Changing a nanobody against a YlmC/YmxH family sporulation protein

The target is a YlmC/YmxH family sporulation protein from Eubacteriales: MVRSSELKQMEVVDVTDGKRLGMIKDLEIDLKQGKIISIVVPAPGNFFSLLLKEKVIVIPWDKIVTIGEDVILVNTEGMHISPR

The starting nanobody, numbered sequentially along its chain, is: QVKLQESGGGLVQPGGSLRLSCASSVPIDSFLLLGWYRQAPGKQRELVAGIVGGDQTLYADSVKGRFTISRDDAKNTVFLQMNSLTTEDTAVYYCNALYSRRGSVYTYWGQGTQVTVSS

Modelled complex:
């Protein structure tokens, strides 16, 4: 059993490159089905991202490999990542 | 301090095989991710194979059916068996381990071992 506030305290790591994506900022929920369909994380931060508007990345729930105690592992292989 | 040391790299002809080893200075049974990554010159580091949650395996599409990740917890060692090698497999191969506890994520990387596939 996990509360949404606990999920938002977890760090997301992308296993495709081993990089940390940051903390969950939000969840996307299909209210009709009562299911979480995506997690929302910050767009990757580096020097160049300071020159652009801050964006988020929406990662579908089915890209989650595992949920650990403090970390969520995602596999973005083949995923078209478009910061929003 | 956790140390990971890769070994087993080298020069091999196309179609050949290599077996990589990653020795850990600590027991490996508690890591959430044990993985092999590779980086070819001018390319970004990419996952090759991983063991998640102790027994779930992941493979990059480019290596499925040719590479096998395995572990020997008694020896604190992770292996990567690489078969049917092609020149596109030429890269430095890195061992990686990830552990989390009480809101902290710890990642450890080895120094890498060179794999060169050339005729």
């Amino acid at each position: 059993m996990v509360r949404s506030s606990e999920l938002k305290q977890m760090e997301v790591v992308d296993v495709t490159d081993g990089k940390r994506l940051g903390m969950i900022k939000d969840l996307e929920i299909d209210l009709k089905q009562g299911k979480i369909i995506s997690i929302v994380v910050p767009a990757p931060g580096n020097f160049f991202s300071l020159l652009l508007k801050e964006k988020v990345i929406v990662i579908p729930w089915d890209k989650i490999v595992t949920i650990g105690e403090d970390v969520i592992l995602v596999n973005t292989e083949g995923m078209h990542i478009s910061p929003r | 301090q956790v140390k990971l040391q890769e070994s087993g790299g080298g020069l091999v002809q196309p179609g050949g095989s290599l077996r990589l080893s990653c020795a850990s200075s600590v027991p490996i049974d508690s890591f959430l991710l044990l993985g092999w990554y590779r980086q070819a010159p001018g390319k970004q580091r990419e996952l090759v194979a991983g063991i998640v949650g102790g027994d779930q395996t992941l493979y990059a599409d480019s290596v499925k059916g040719r590479f096998t990740i395995s572990r020997d917890d008694a020896k604190n060692t992770v292996f990567l068996q690489m078969n049917s090698l092609t020149t596109e497999d030429t890269a430095v191969y890195y061992c990686n381990a990830l552990y989390s506890r009480r809101g902290s994520v710890y990642t450890y990387w080895g120094q890498g071992t060179q794999v060169t596939v050339s005729s």

All structures and binding effects here are computed predictions that experiments would have to confirm.

1. The first mutant carries p.Gly103Lys in CDR3, where the glycine's backbone hydrogen-bonds to target Asp70. What it does to predicted binding, relative to its parent, the starting design, is essentially nothing. Lysine keeps that bond, which needs no particular side chain, and adds no other. The parent stays.

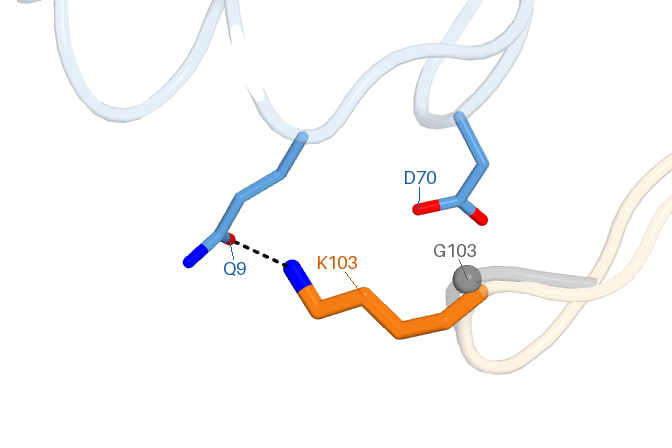
Close-up of p.Gly103Lys with target Gln9 and Asp70, showing the old side chain in gray, the new one in orange and target residues in blue. The close-ups each come from a single predicted structure, whose polar contacts are dashed; the discussion ignores those that don't recur across predictions.

2. CDR3 residue Ser100 rests against target Asp70 and Val71. Binding is examined for p.Ser100Arg, and the result is a large predicted loss. No reliable binding arrangement emerges, and the change is dropped. Arginine could pair with an aspartate, but it is probably too bulky here.

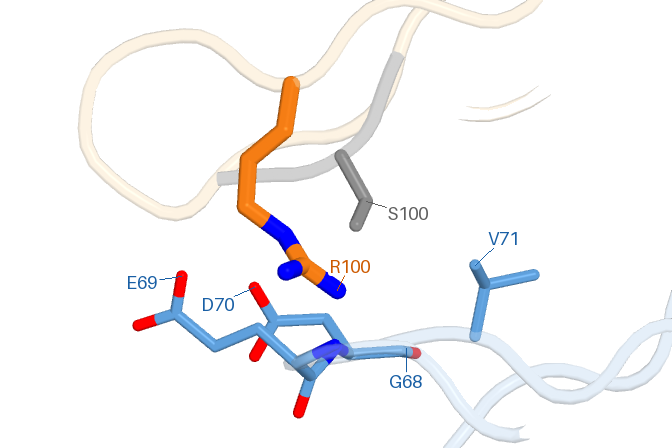
p.Ser100Arg overlaid on the parent's pose, with target Glu69, Asp70 and Val71.

3. The same serine, beside target Asp70 and Val71, undergoes p.Ser100Ala. Relative to the parent, this makes the predicted interaction weaker. The complex is again uncertain, and serine stays. Alanine is smaller, so bulk cannot be the whole story; the hydroxyl may help serine suit the loop's shape.

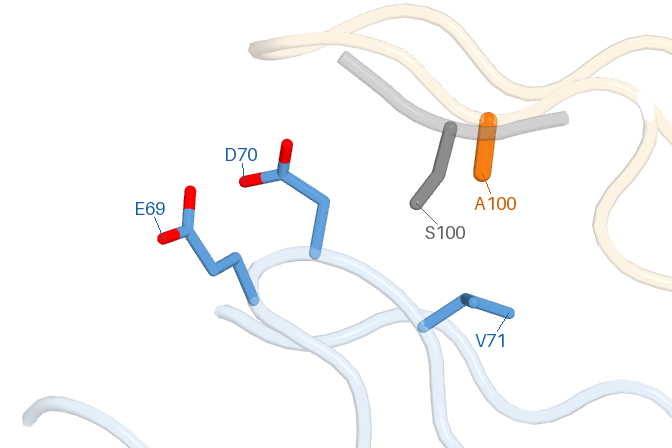
p.Ser100Ala with target Glu69, Asp70 and Val71.

4. In CDR1, p.Leu32Ile alters a residue that packs against target Thr66 and Leu73. The mutant leaves predicted binding essentially unchanged and is set aside. Isoleucine keeps Thr66 and trades Leu73 for target Val71, while the binder's Val52 takes over from its Leu98 against Leu73. The hydrophobic contacts seem simply to be redistributed.

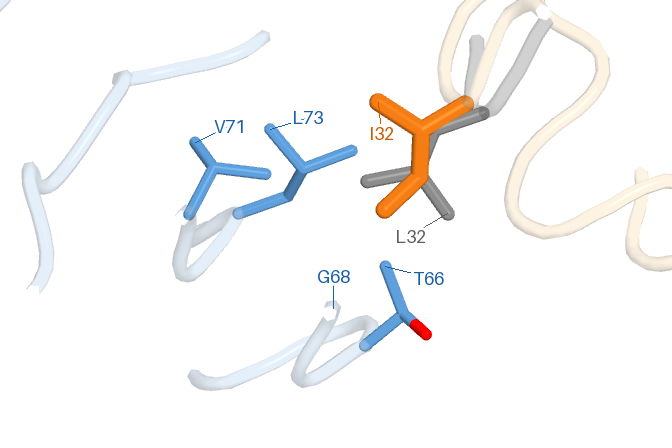
p.Leu32Ile with target Thr66, Val71 and Leu73.

5. This mutant combines p.Leu32Lys, p.Val52Leu, p.Gln56Leu and p.Arg102Ser. Leu32 lies on target Thr66 and Leu73; in CDR2, Val52 lies on target Val65 and Thr66, and Gln56 grazes Val65. Arg102 in CDR3 bonds through its backbone to target Asp70. The computed result is a large loss, with no dependable pose, so the parent stays. Burying lysine on a hydrophobic patch is a plausible cause, though no change is isolated.

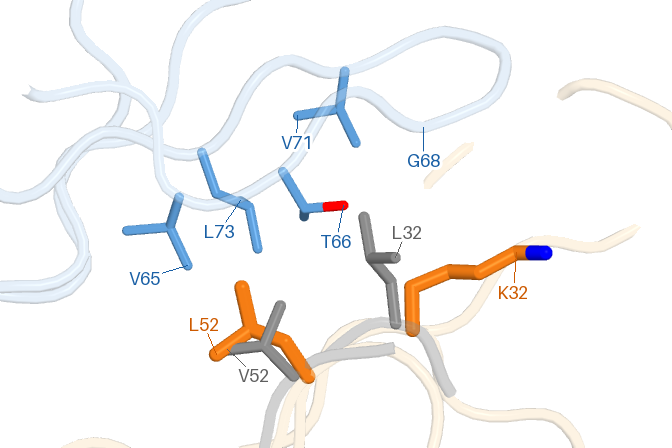
p.Leu32Lys and p.Val52Leu overlaid on the parent's pose, with target Val65, Thr66 and Leu73.

6. The change p.Thr107Leu replaces a CDR3 residue that only brushes target Arg20. It makes the predicted interaction stronger, and this mutant becomes the parent. Leucine packs against Arg20, although the binder's Leu98 loses touch with target Leu73. Arginine has a hydrocarbon stem below its charged tip, which the longer, nonpolar leucine probably covers better.

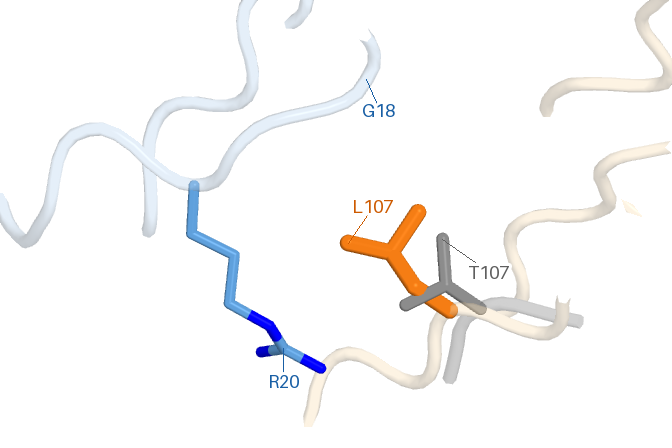
p.Thr107Leu with target Gly18 and Arg20.

7. Next come p.Leu58Val in CDR2 and p.Leu98Arg, p.Ser104Pro and p.Leu107Arg in CDR3. The leucines rest on target Val65, Val13 and Arg20, respectively, and Ser104 skims target Asp70. What this mutant does to predicted binding is reduce it sharply. It has no trustworthy pose and is discarded. Charge against Val13, or repulsion from Arg20, could contribute, but the effects cannot be separated.

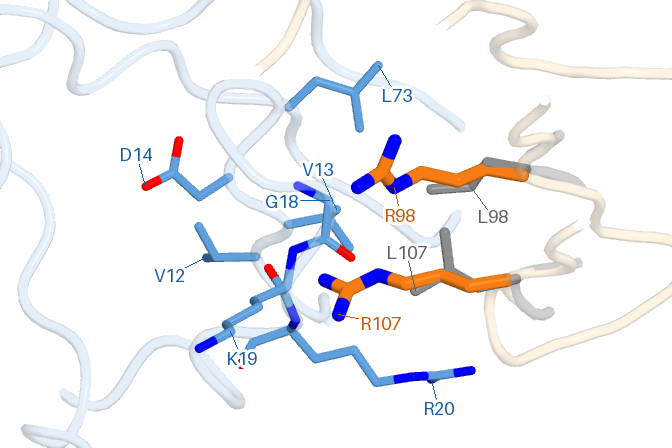
p.Leu98Arg and p.Leu107Arg overlaid on the parent's pose, with target Val13, Arg20 and Leu73.

8. The change p.Gly103Lys returns on the current parent, whose glycine still bonds through its backbone to target Asp70. Predicted binding shows parity with the parent, which stays. Lysine keeps the bond and adds one to target Gln9. An exposed hydrogen bond may yield little because it replaces bonds to water.

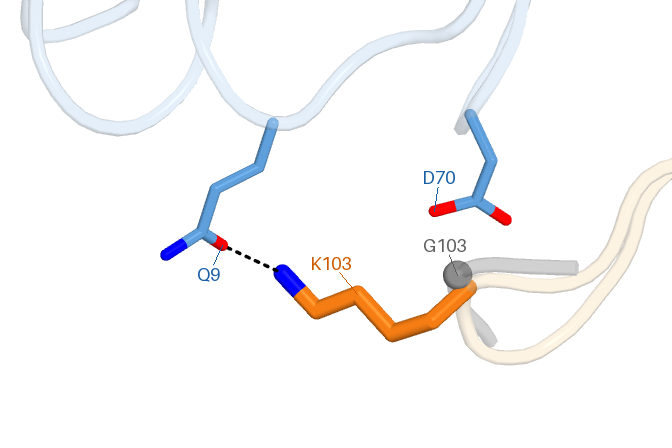
p.Gly103Lys with target Gln9 and Asp70.

9. This CDR3 mutant carries p.Arg101Leu, p.Arg102Pro, p.Ser104Arg and p.Val105Ala. Both arginines make backbone hydrogen bonds to target Asp70, which Ser104 grazes. Val105 packs against target Glu11 and Val71 and bonds through its backbone to target Arg20. Together the changes make the predicted interaction far weaker, with no convincing pose, and are dropped. Proline is a suspect, since it restricts the backbone and lacks an amide hydrogen to donate.

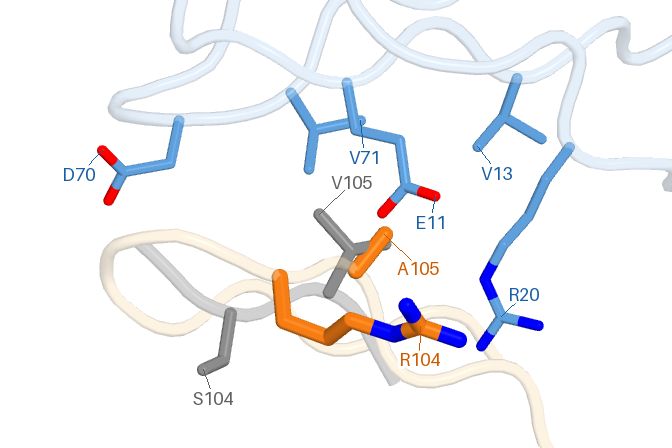
p.Val105Ala and p.Ser104Arg with target Glu11, Arg20, Asp70 and Val71.

10. Here p.Ser30Ile joins p.Gly103Lys, p.Ser104Arg and p.Val105Ala. Ser30 in CDR1 has no lasting target contact, Gly103 and Ser104 meet target Asp70, and Val105 meets target Glu11, Arg20 and Val71. The mutant improves predicted binding and becomes the parent. Ile30 stays free, and Arg104 reaches target Met23. Lys103 keeps its Asp70 bond, packs against target Gln9 and Met10, pairs backbones with Glu11 and bonds to the backbone of target Glu69. Ala105 makes backbone bonds to Glu11 and Arg20. Lysine alone was neutral, so its neighbors may let the loop reseat, but no single change earns the credit.

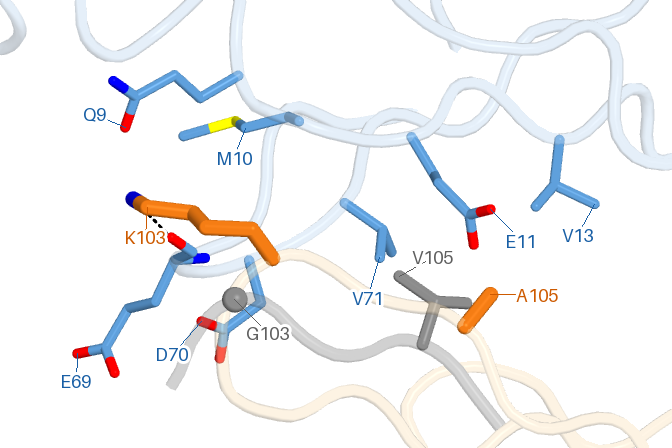
p.Val105Ala and p.Gly103Lys with target Gln9, Met10, Glu11, Glu69 and Asp70.

11. The changes are p.Leu58Met, p.Leu98Trp, p.Arg104Gly and p.Tyr106Arg. The old residues lie, respectively, on target Val65, on Val13, on Met23 and lightly against Arg20. Binding is examined for the set, and the result is a large predicted loss. With no credible pose, it is abandoned. Tryptophan may crowd Val13 and arginine may repel Arg20, though neither is tested alone.

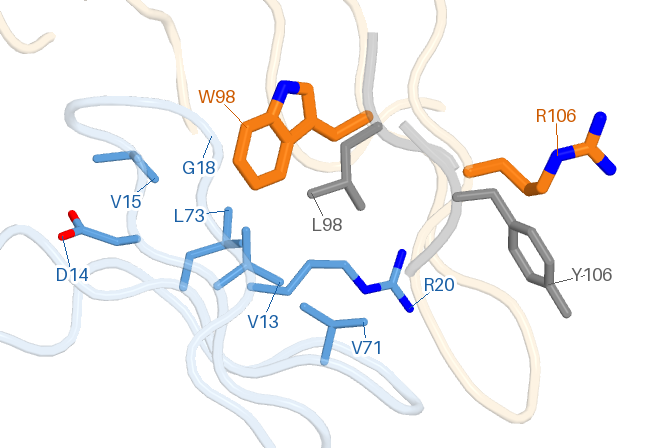
p.Leu98Trp and p.Tyr106Arg with target Val13, Arg20, Val71 and Leu73.

12. Leu98, which sits on target Val13, now undergoes p.Leu98His alone. This makes the predicted interaction far weaker. No reliable complex emerges, and leucine stays. A flat, polar ring probably fits poorly on this hydrophobic strand. Together with the arginine and tryptophan mutants, this suggests a need for a medium-sized aliphatic side chain.

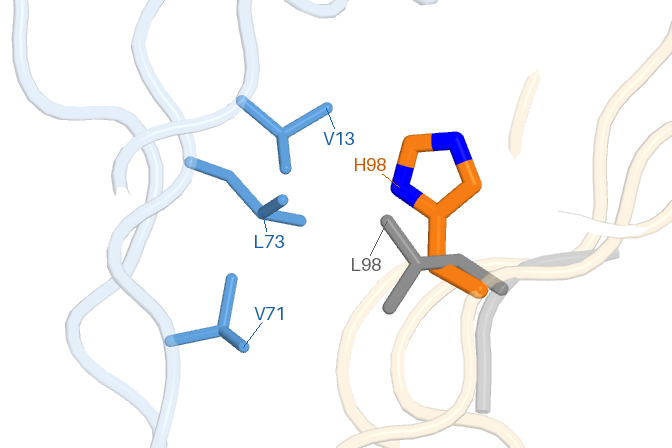
p.Leu98His with target Val13, Val71 and Leu73.

13. In CDR2, p.Gly53Asn replaces a residue with no persistent target contact. What it does to predicted binding is essentially nothing, and the parent stays. Asparagine hydrogen-bonds to target Thr66, but giving up bound water or glycine's flexibility may cancel the benefit.

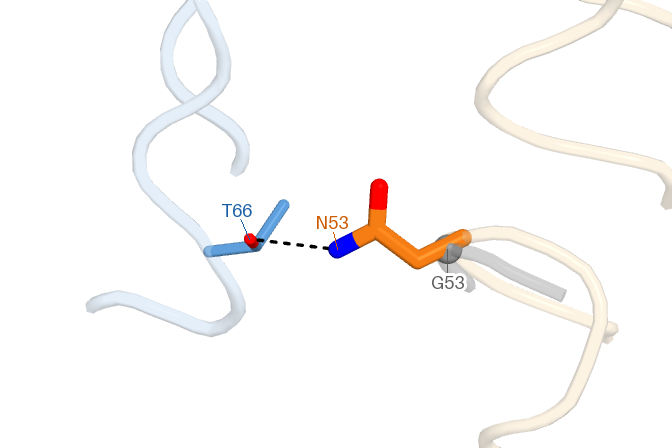
p.Gly53Asn with target Thr66.

14. This mutant combines p.Leu32Thr, p.Val52Asn, p.Ser100Arg and p.Ala105Lys. Leu32 and Val52 cover target Thr66 and Leu73, with Val52 also on target Val65. Ser100 touches target Val71, and the Ala105 backbone bonds to target Glu11 and Arg20. The computed result is a large loss, without a dependable pose, and the parent stays. Arg100 was damaging alone on the starting design, and polar residues on the hydrophobic patch may add to the cost.

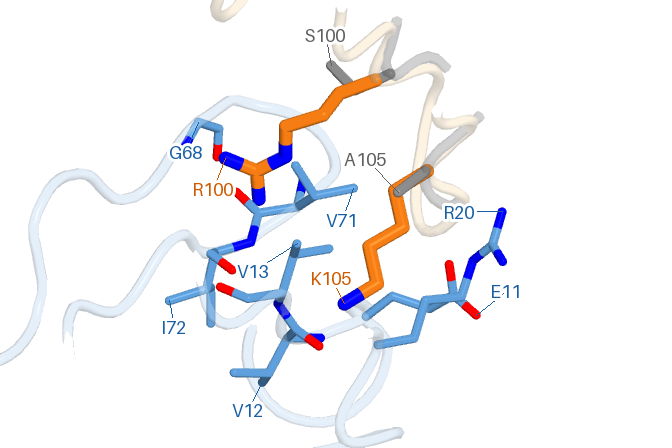
p.Ala105Lys and p.Ser100Arg overlaid on the parent's pose, with target Glu11, Arg20 and Val71.

15. The change p.Leu32Val accompanies p.Arg101Gly, p.Arg102Gly and p.Lys103Gly. Leu32 lies on target Thr66 and Leu73. Arg101 grazes target Asp70, Arg102 bonds to it, and Lys103 engages target Gln9, Met10, Glu11, Glu69 and Asp70. The set makes the predicted interaction far weaker and is discarded. Val32 only skims target Val71 and Leu73, Gly101 and Gly102 merely brush Asp70, and Gly103 keeps just its Asp70 bond. Lost packing, less positive charge near acidic residues and a floppier loop may all contribute.

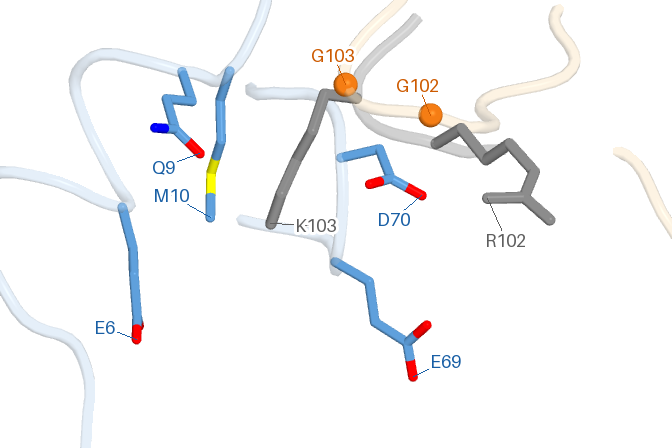
p.Lys103Gly and p.Arg102Gly with target Gln9, Met10, Glu69 and Asp70.

16. The change p.Ser100Gly removes a side chain resting on target Val71. What it does to predicted binding is improve it, and the mutant becomes the parent. Glycine hardly touches target Asp70 or Val71, but the binder's Leu32 and Leu98 now both pack against Val71. Glycine may make room for them and allow a backbone shape that alanine and arginine disfavor.

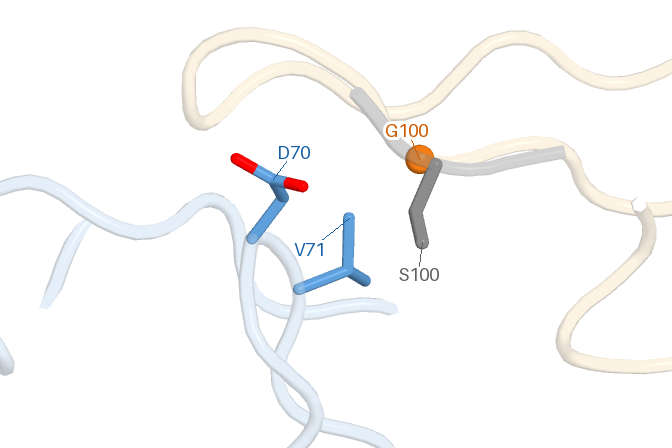
p.Ser100Gly with target Asp70 and Val71.

17. Arg101 makes only glancing contact with target Asp70. Binding is examined for p.Arg101Leu, and the prediction is parity with the parent, which stays. Leucine touches Asp70 just as lightly, suggesting that this arginine's charge contributes little here.

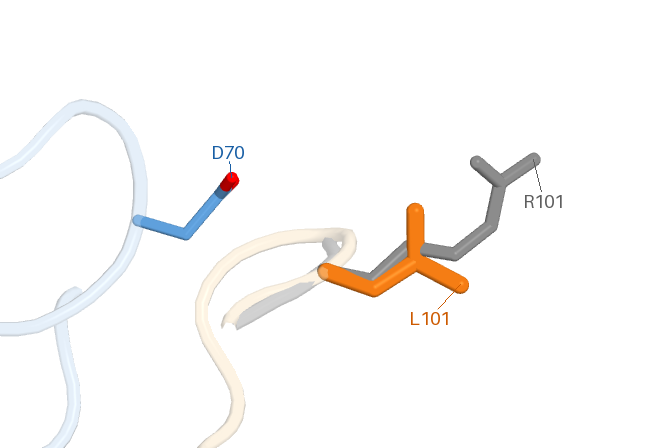
p.Arg101Leu with target Asp70.

18. In CDR2, p.Gly54Arg alters a position without regular target contact. It makes the predicted interaction neither stronger nor weaker and is not kept. Arginine finds no steady partner either, and probably remains in solvent.

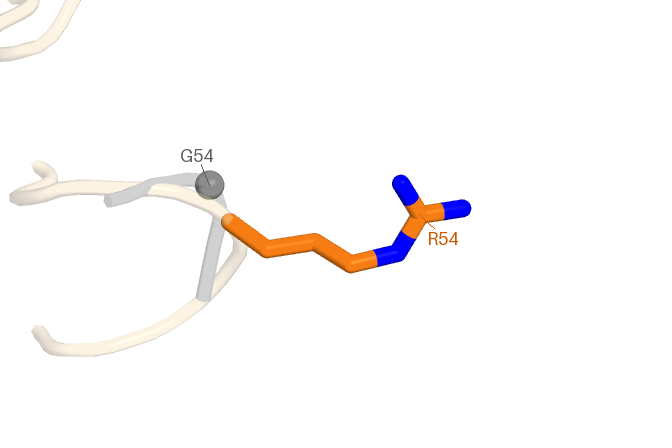
p.Gly54Arg, with no target residue near enough to draw.

19. The change p.Tyr106Glu replaces a CDR3 residue that brushes target Arg20. It reduces predicted binding sharply, and the parent stays. Glutamate also only brushes Arg20, forming no salt bridge. The binder's Gly100 gains a backbone bond with target Asp70 and its Arg101 a salt bridge with target Glu69. However, Leu98 leaves target Val71, Lys103 stops packing on target Gln9 and Met10, and Arg104 nears the like-charged Arg20. Tyrosine may therefore help hold the loop in shape.

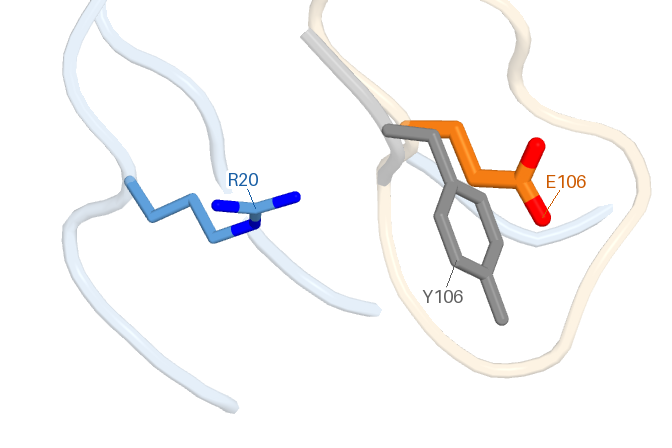
p.Tyr106Glu with target Arg20.

The best design is mutant 16, carrying p.Ser30Ile, p.Ser100Gly, p.Gly103Lys, p.Ser104Arg, p.Val105Ala and p.Thr107Leu. It is predicted to bind far better than the start, with moderate confidence in the modelled interface.

Its sequence is: QVKLQESGGGLVQPGGSLRLSCASSVPIDIFLLLGWYRQAPGKQRELVAGIVGGDQTLYADSVKGRFTISRDDAKNTVFLQMNSLTTEDTAVYYCNALYGRRKRAYLYWGQGTQVTVSS

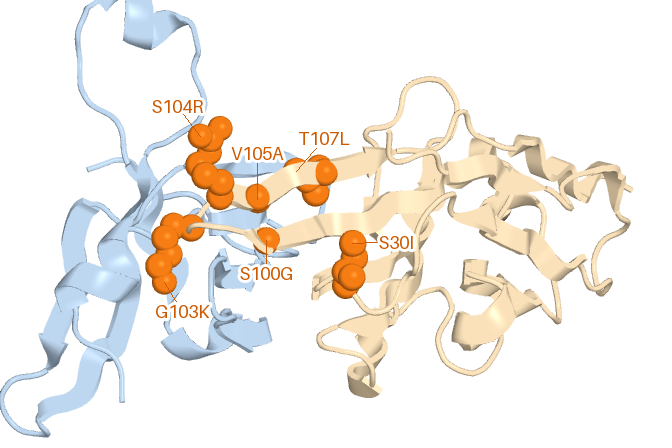
The whole final complex, with the target pale blue, the binder pale orange and side chains that differ from the start as orange spheres.

The predictions favor aliphatic side chains at binder positions 32, 52, 58 and 98, covering target Val13, Val65, Thr66, Val71 and Leu73, and leucine at 107 against target Arg20. Framework residues Tyr37, Arg45, Leu47 and Trp109, never varied, hold the target from Val15 to Gly18.

In CDR3, they favor glycine at 100, tyrosine over glutamate at 106, and Lys103, Arg104 and Ala105 as a group, with backbone bonds from the loop to target Glu11, Arg20, Glu69 and Asp70. Binder positions 53, 54 and 101 appear tolerant. The predictions argue against histidine at 98 and arginine or alanine at 100 and, less directly, against charge on the hydrophobic patch and proline or runs of glycine at the loop tip. Added hydrogen bonds or salt bridges do not by themselves bring a predicted gain, so preserving close packing comes first.